Mutating a minibinder against a bleomycin resistance protein

The target is a bleomycin resistance protein from Alphaproteobacteria: MMGREMAKPVIEDAVAIVPVRHITRTMDFYADVLGFERRSVSEDNSFAIAVHGPAAIHFVSCDDDEALGATANNISIYLWVREVDELFGSLKPKLDMLPEGRVRPPFDQPYGMWEFHVKDPDGCLLFFGENCTED

The starting binder is a 94-residue minibinder: SVYELIAKALEEAIEKLLKEGKILKVLGVNASPEKLIKGEYKQIFILAVKVKDKDGKEIQGYYPIKIVVDKDGNVKVIVPPYAPDEYLKEVPLQ

Structure prediction before any mutation:
């Protein structure tokens, strides 16, 4: 969308690239449980993109246990959300079907965020957070 | 710059947590996008950490902190008031 009156280039976004064991399992979870859209899946299932509004997460297929250990233990994603309660409520029927320990429902963080948490199939911890009104 | 103020505050917060023995090691840092809300810059940093639990065993988990820079450039670091292993109870280790 660059017109000839645009004077300055801009970097518009950055996205996580997360190693996962099974691209199809991951994309099914993000789409069917978390309400993301499947933007892209490569023909060989080595790469995929899930989007939710302006947010995007990239996944790469991986069978290296060390790299997958990093997904489960070191990688987390903080998602700024508008209307956390409405989002959680819309996802709740699917979230309630997950094993115990995979979901923490909305709560007040001591740092002034209203958050819920979800652990994906590879162990990546997602934070869905909204700034409290009187931060 | 605001970026430099946040980066310095994060480094100092991590050093303090290590010195106080609240965390043993930082395994990674995951940053939220920076947000401008009512004239203040806010960013969440999720530390992937090793800690010792109450029995002295090493466990892994996440320790989120919030850094706020007000419109005058004053920096506030908000760290949860409880030990990381209390927060980590809901994030199982593999």
């Amino acid at each position: 969308m660059m017109g000839r009156e645009m004077a300055k280039p801009v970097i518009e976004d950055a996205v996580a690239i997360v190693p996962v064991r099974h691209i199809t399992r991951t994309m099914d979870f993000y789409a069917d449980v978390l309400g993301f859209e499947r933007r892209s899946v490569s023909e060989d299932n080595s790469f995929a993109i899930a989007v939710h509004g302006p947010a995007a997460i990239h996944f790469v297929s991986c069978d290296d246990d060390e790299a997958l250990g990093a997904t489960a233990n070191n990688i987390s994603i903080y998602l700024w959300v508008r209307e956390v309660d409405e989002l959680f409520g819309s996802l709740k029927p699917k979230l309630d079907m997950l094993p115990e320990g995979r979901v923490r429902p909305p709560f007040d963080q001591p740092y002034g965020m209203w958050e819920f948490h979800v652990k994906d199939p590879d162990g990546c911890l997602l934070f869905f957070g909204e700034n409290c009104t009187e931060d | 710059s605001v970026y430099e103020l946040i980066a310095k505050a994060l480094e100092e917060a991590i050093e303090k947590l290590l010195k106080e023995g609240k965390i043993l090691k930082v395994l990674g840092v995951n940053a939220s996008p920076e947000k401008l809300i009512k004239g203040e810059y806010k960013q969440i940093f999720i530390l992937a950490v090793k800690v010792k639990d109450k029995d002295g065993k090493e466990i892994q988990g996440y320790y989120p902190i919030k850094i706020v820079v007000d419109k005058d450039g004053n920096v506030k670091v908000i760290v949860p008031p409880y030990a990381p292993d209390e927060y980590l109870k809901e994030v199982p280790l593999q």

The site includes the target's polar Asn73, Asn74 and Ser76, its aromatic strand residues Tyr78, Trp80 and Phe127, and a loop carrying Pro110 and Tyr111. The binder covers it with several strands and their connecting loops. Every structure and change in binding here is computed, not measured. Each trial mutates the running best, and only improvements are carried forward.

In trial 1, the binder is altered by N30H and K38Y, and its predicted grip is greatly loosened. Binder Asn30, on the first strand, hydrogen-bonds to the backbone of target Asn74, while binder loop residue Lys38 only grazes target Thr133. The variant cannot be placed reliably on the target. Losing Asn30 is the likelier cause, though the mutations are not separated.

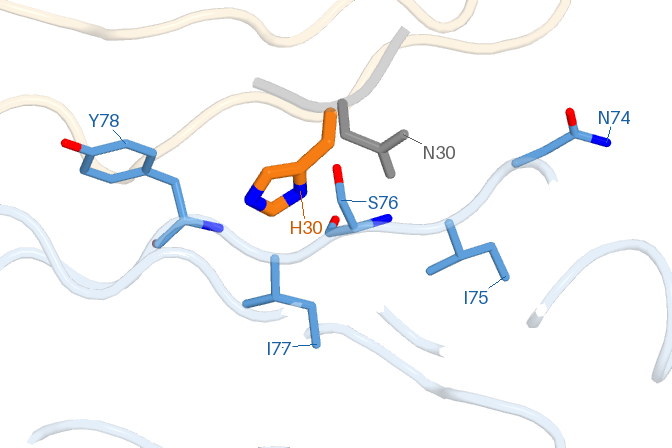
N30H beside target Asn74, Ile75 and Ser76, with the old side chain gray, the new one orange and target residues blue. These views use one predicted model apiece and draw its polar contacts as dashes; the text goes by what most predictions agree on, which may be fewer bonds.

Trial 2 sets N30Y against the running best, and the predicted advantage goes to the running best. With tyrosine, no dependable binding position emerges. Its ring may be too large for the spot asparagine fills against target Ile75 and Ser76.

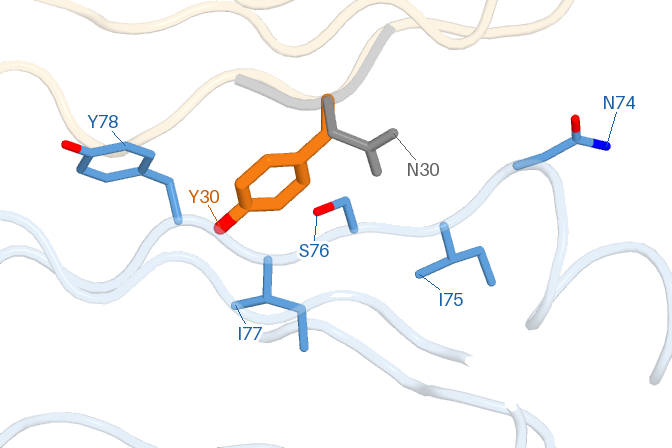
N30Y near target Asn74, Ile75 and Ser76.

Once I37N and K42F are made in trial 3, the binder is expected to grip far more loosely. Its second-strand Ile37 rests against target Trp80 and Asn131, and its third-strand Lys42 forms a salt bridge with target Asp135. The variant's placement is uncertain, but giving up both a hydrophobic contact and a charge pair is plausibly costly.

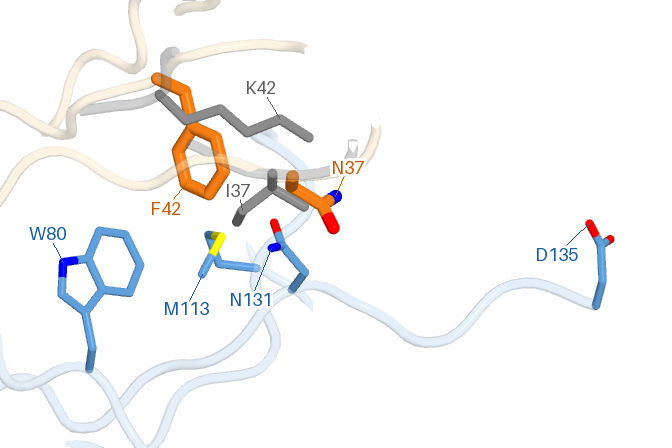
I37N and K42F among target Trp80, Asn131 and Asp135.

In trial 4, S32L with P92Q seems strongly unfavorable to predicted binding. Binder Ser32, in a loop, nestles against target Tyr78 and Trp80 and hydrogen-bonds to the latter, whereas binder Pro92 has no lasting contact. Leucine is larger and cannot make that bond, which may be why no convincing complex forms, although losing the proline could also matter.

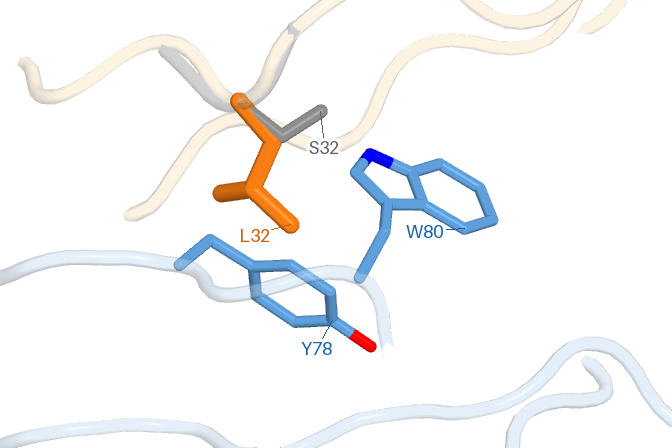
S32L, overlaid on the earlier design's pose, beside target Tyr78 and Trp80.

Trial 5 alters the binder by Y87V, and its modelled grip is thereby tightened. This loop position loses its hydrogen bond to target Gln109, and valine finds no steady partner. However, binder Tyr82 now bonds to Gln109 and binder Pro80 meets target Tyr111, so the smaller residue may let its neighbors settle. Y87V is kept.

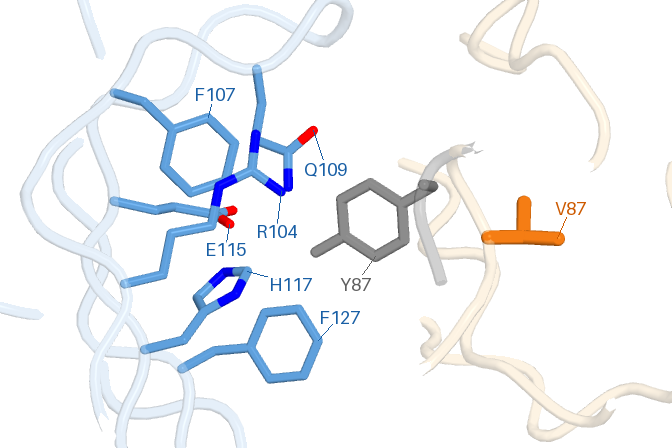
Y87V near target Phe107, Gln109 and His117.

Trial 6 compares G28Q plus Y62R with the running best, and the predicted advantage goes to the variant. Binder Gln28 reaches target Asn74, where glycine made no steady contact. On the fourth strand, binder Tyr62 bonded to the backbone of target Asn73; arginine instead bonds to the backbones of target Ala72, Ile75 and Gly123, and to Ser76. Its hydrogen-bond donors suit backbone carbonyls, perhaps offsetting the like charge of nearby target Lys119. Either mutation could be responsible, and both are kept.

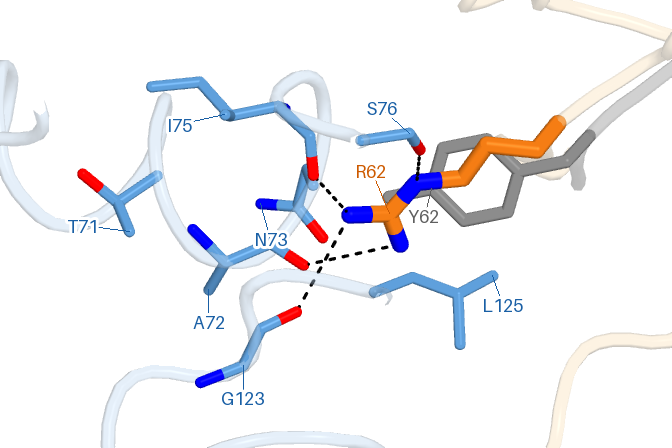
Y62R among target Ala72, Asn73, Ile75, Ser76 and Gly123.

Once Q28M is made in trial 7, the binder is predicted to hold about as tightly as before. On the first strand, methionine still touches target Asn74 and adds Ile75, while binder Arg62 slips off target Asn73. Even with new contacts farther away, the changes appear to balance, and Gln28 stays.

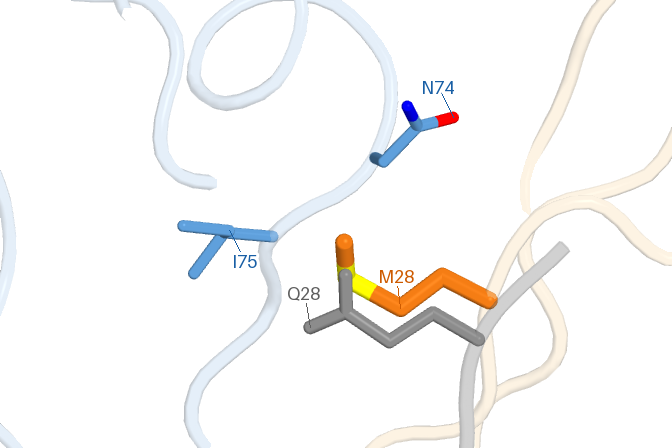
Q28M beside target Asn74 and Ile75.

In trial 8, N30T with R62D appears highly unfavorable to computed binding, leaving no trustworthy bound arrangement. Both original binder residues hydrogen-bond to the target's backbone. Aspartate is short and cannot donate bonds as arginine does, and branched threonine may not reach target Asn74.

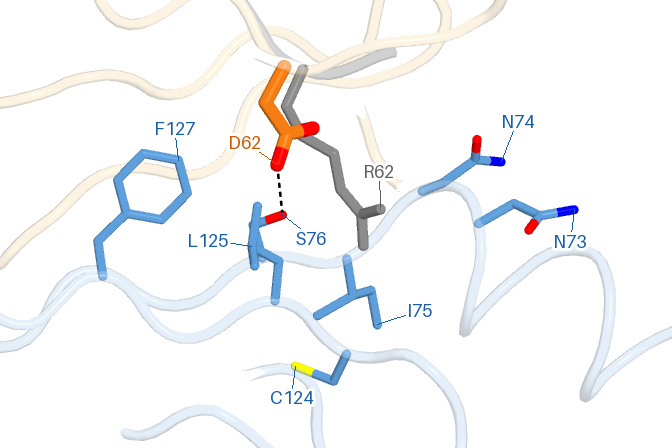
R62D near target Asn73, Ile75, Ser76 and Leu125.

Trial 9 changes the binder by R62Y and Y82G, loosening its predicted grip. The restored tyrosine bonds to the backbones of target Asn73 and Ile75 but misses Ala72 and Gly123. Glycine, on the binder's sixth strand, removes a ring that lay against target Pro110, and binder Pro80 loses that proline too. Either loss could explain the result.

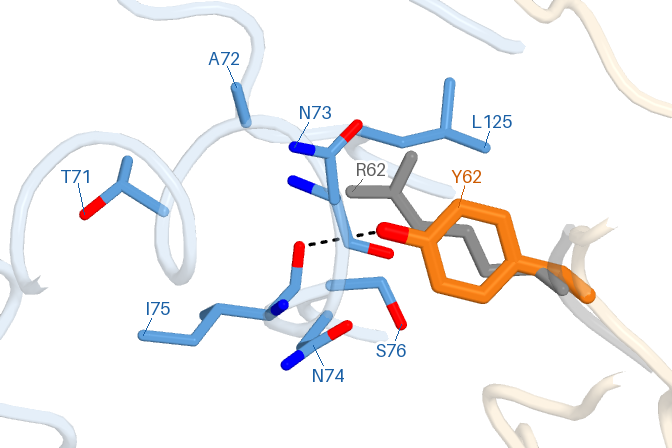
R62Y among target Ala72, Asn73, Ile75 and Leu125.

Trial 10 pits K35L plus I78V against the running best, which wins by a wide predicted margin. Binder Leu35 still touches target Trp80, and binder Val78 still touches target Tyr111. Elsewhere, binder Ile37 parts from target Asn131, but the contacts do not explain so large a drop.

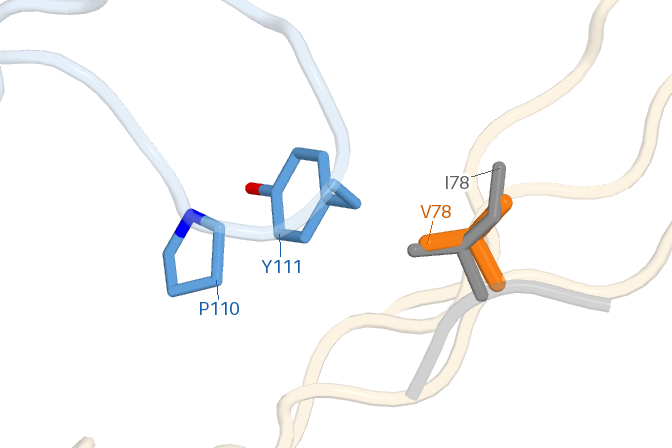
I78V beside target Pro110 and Tyr111.

With Q43M made in trial 11, the binder is expected to hold far more loosely. Its third-strand Gln43 only brushes target Trp80, and methionine makes no lasting contact. The interface offers no clear reason for this loss.

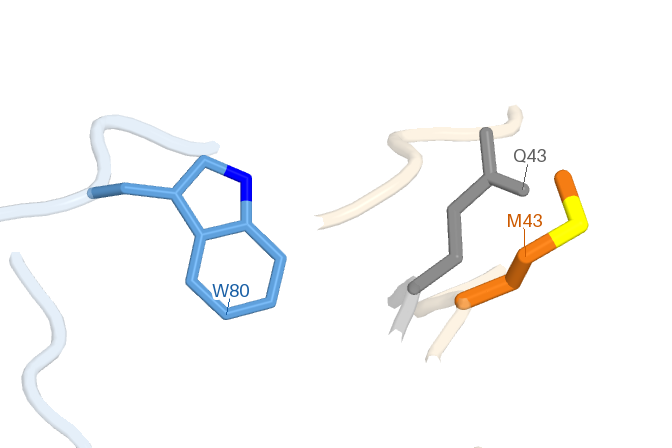
Q43M near target Trp80.

In trial 12, K35R seems inconsequential for predicted binding. On the binder's second strand, arginine lies against target Trp80 as lysine does, suggesting that either long, positive side chain serves. Lys35 stays.

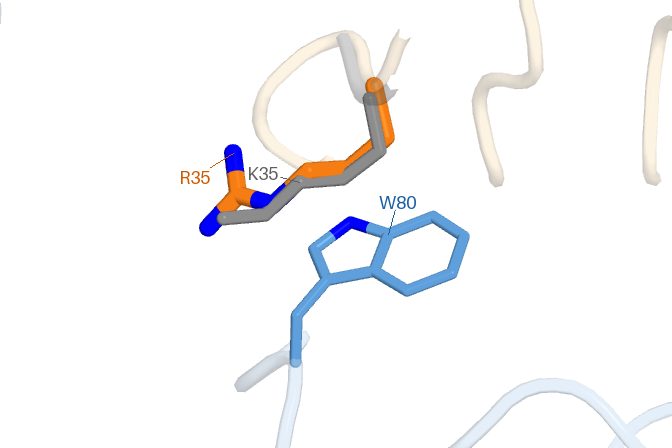
K35R beside target Trp80.

Trial 13 alters the binder by K66I, and its computed grip is much loosened. On the fourth strand, lysine hydrogen-bonds to target Asn131 and the backbone of target Tyr111, while lying along Tyr111 and Met113. Of these, isoleucine retains only the packing against Tyr111. Neighboring contacts also rearrange, but the lost hydrogen bonds are the probable cost.

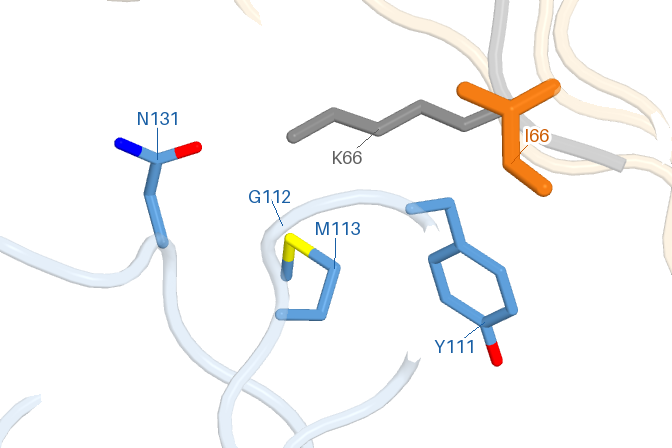
K66I among target Tyr111, Met113 and Asn131.

Trial 14 matches S32W plus V91D against the running best, and the prediction heavily favors the running best. The variant finds no well-defined position. Tryptophan may crowd target Tyr78 and Trp80 where serine fitted, while aspartate puts a charge on the binder's seventh strand where valine touched target Gly101.

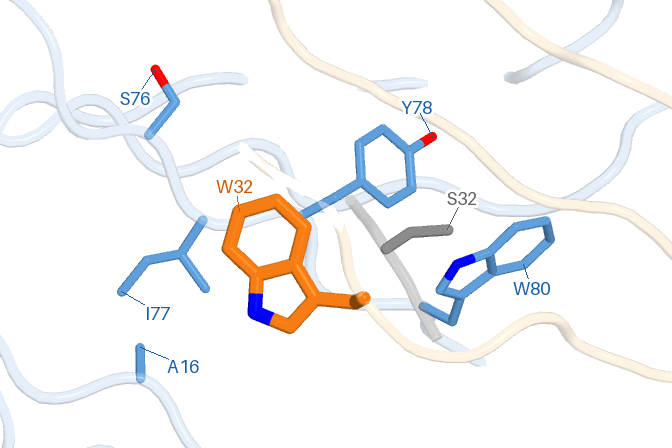
S32W near target Ser76, Tyr78 and Trp80.

Once N30R is made in trial 15, the binder is predicted to grip far more loosely. Arginine touches target Ile75 but gives up asparagine's bond to the backbone of target Asn74 and its contact with Ser76. As with histidine, tyrosine and threonine, the likely problem is failure to reproduce the fit of a short amide.

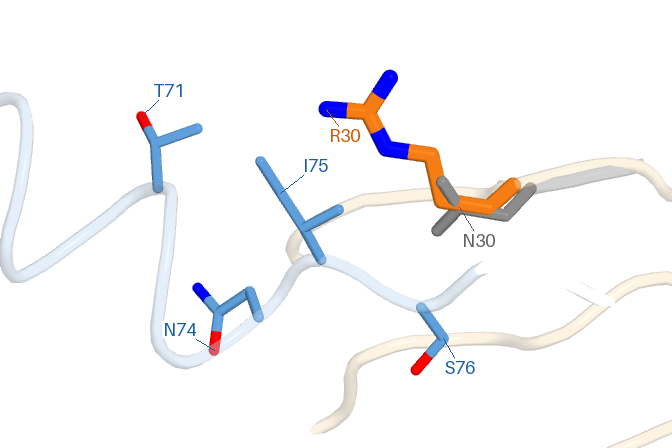
N30R beside target Asn74, Ile75 and Ser76.

In trial 16, K42Q with P84Y appears strongly favorable to predicted binding. Binder Gln42 keeps a hydrogen bond to target Asn131 but loses the salt bridge to Asp135. On the sixth strand, where proline had no steady contact, binder Tyr84 lies against target Phe107 and His117 and bonds to Gln109. The binder also shifts, and its Gln60 gains a bond to the backbone of target Asn73. The new aromatic contact is an attractive explanation, but neither mutation is tested alone. Both are kept.

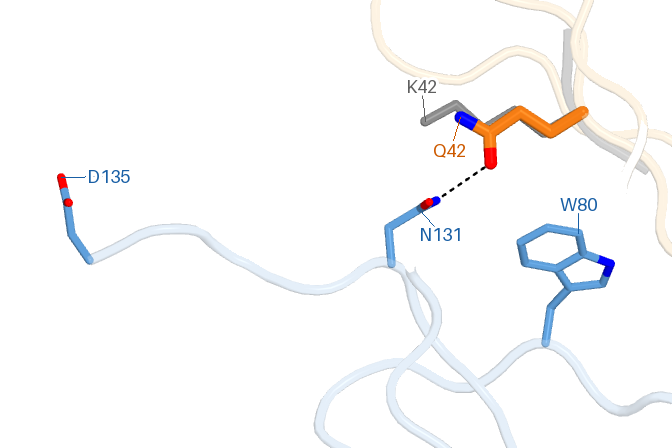
K42Q near target Trp80, Asn131 and Asp135.

The overall best carries G28Q, K42Q, Y62R, P84Y and Y87V, and is predicted to bind far better than the start, with a confidently modelled interface: SVYELIAKALEEAIEKLLKEGKILKVLQVNASPEKLIKGEYQQIFILAVKVKDKDGKEIQGRYPIKIVVDKDGNVKVIVPPYAYDEVLKEVPLQ

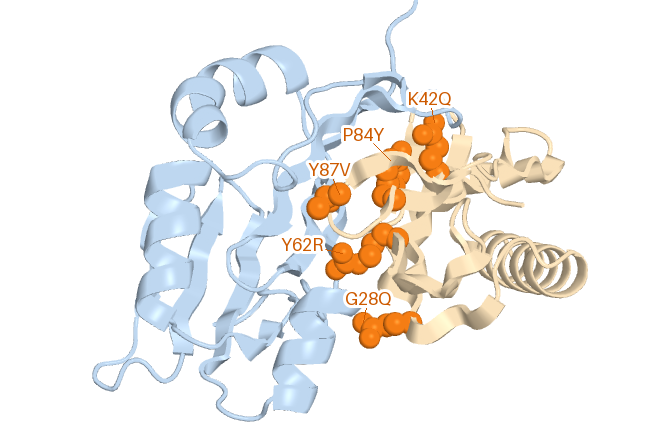
The final complex, with the target pale blue, the binder pale orange and side chains that differ from the start as orange spheres.

Against this target, the predictions favor hydrogen bonds to exposed backbone combined with packing on aromatic side chains. The clearest preferences are for the binder's compact Asn30 beside target Asn74 to Ser76, and its long donor Lys66 at target Tyr111 and Asn131. Paired mutations give less direct support for binder Arg62 near the backbone of target Ile75 and Gly123, a small polar Ser32 against target Trp80, and an aromatic Tyr84 at target Phe107 and His117.

Around these, the modelled binder lays Ile37, Ile44, Ile46 and Ile78 on the target's rings, prefers valine to tyrosine at position 87, and accepts glutamine or methionine at 28 and lysine or arginine at 35. Its salt bridge to target Asp135 appears dispensable, at least alongside Tyr84. The predictions argue against bulk at binder positions 30 and 32, an acid at 62, and trading the donor at 66 for a hydrophobic side chain. They also caution against assuming that a residue with little contact, such as binder Gln43, is free to change.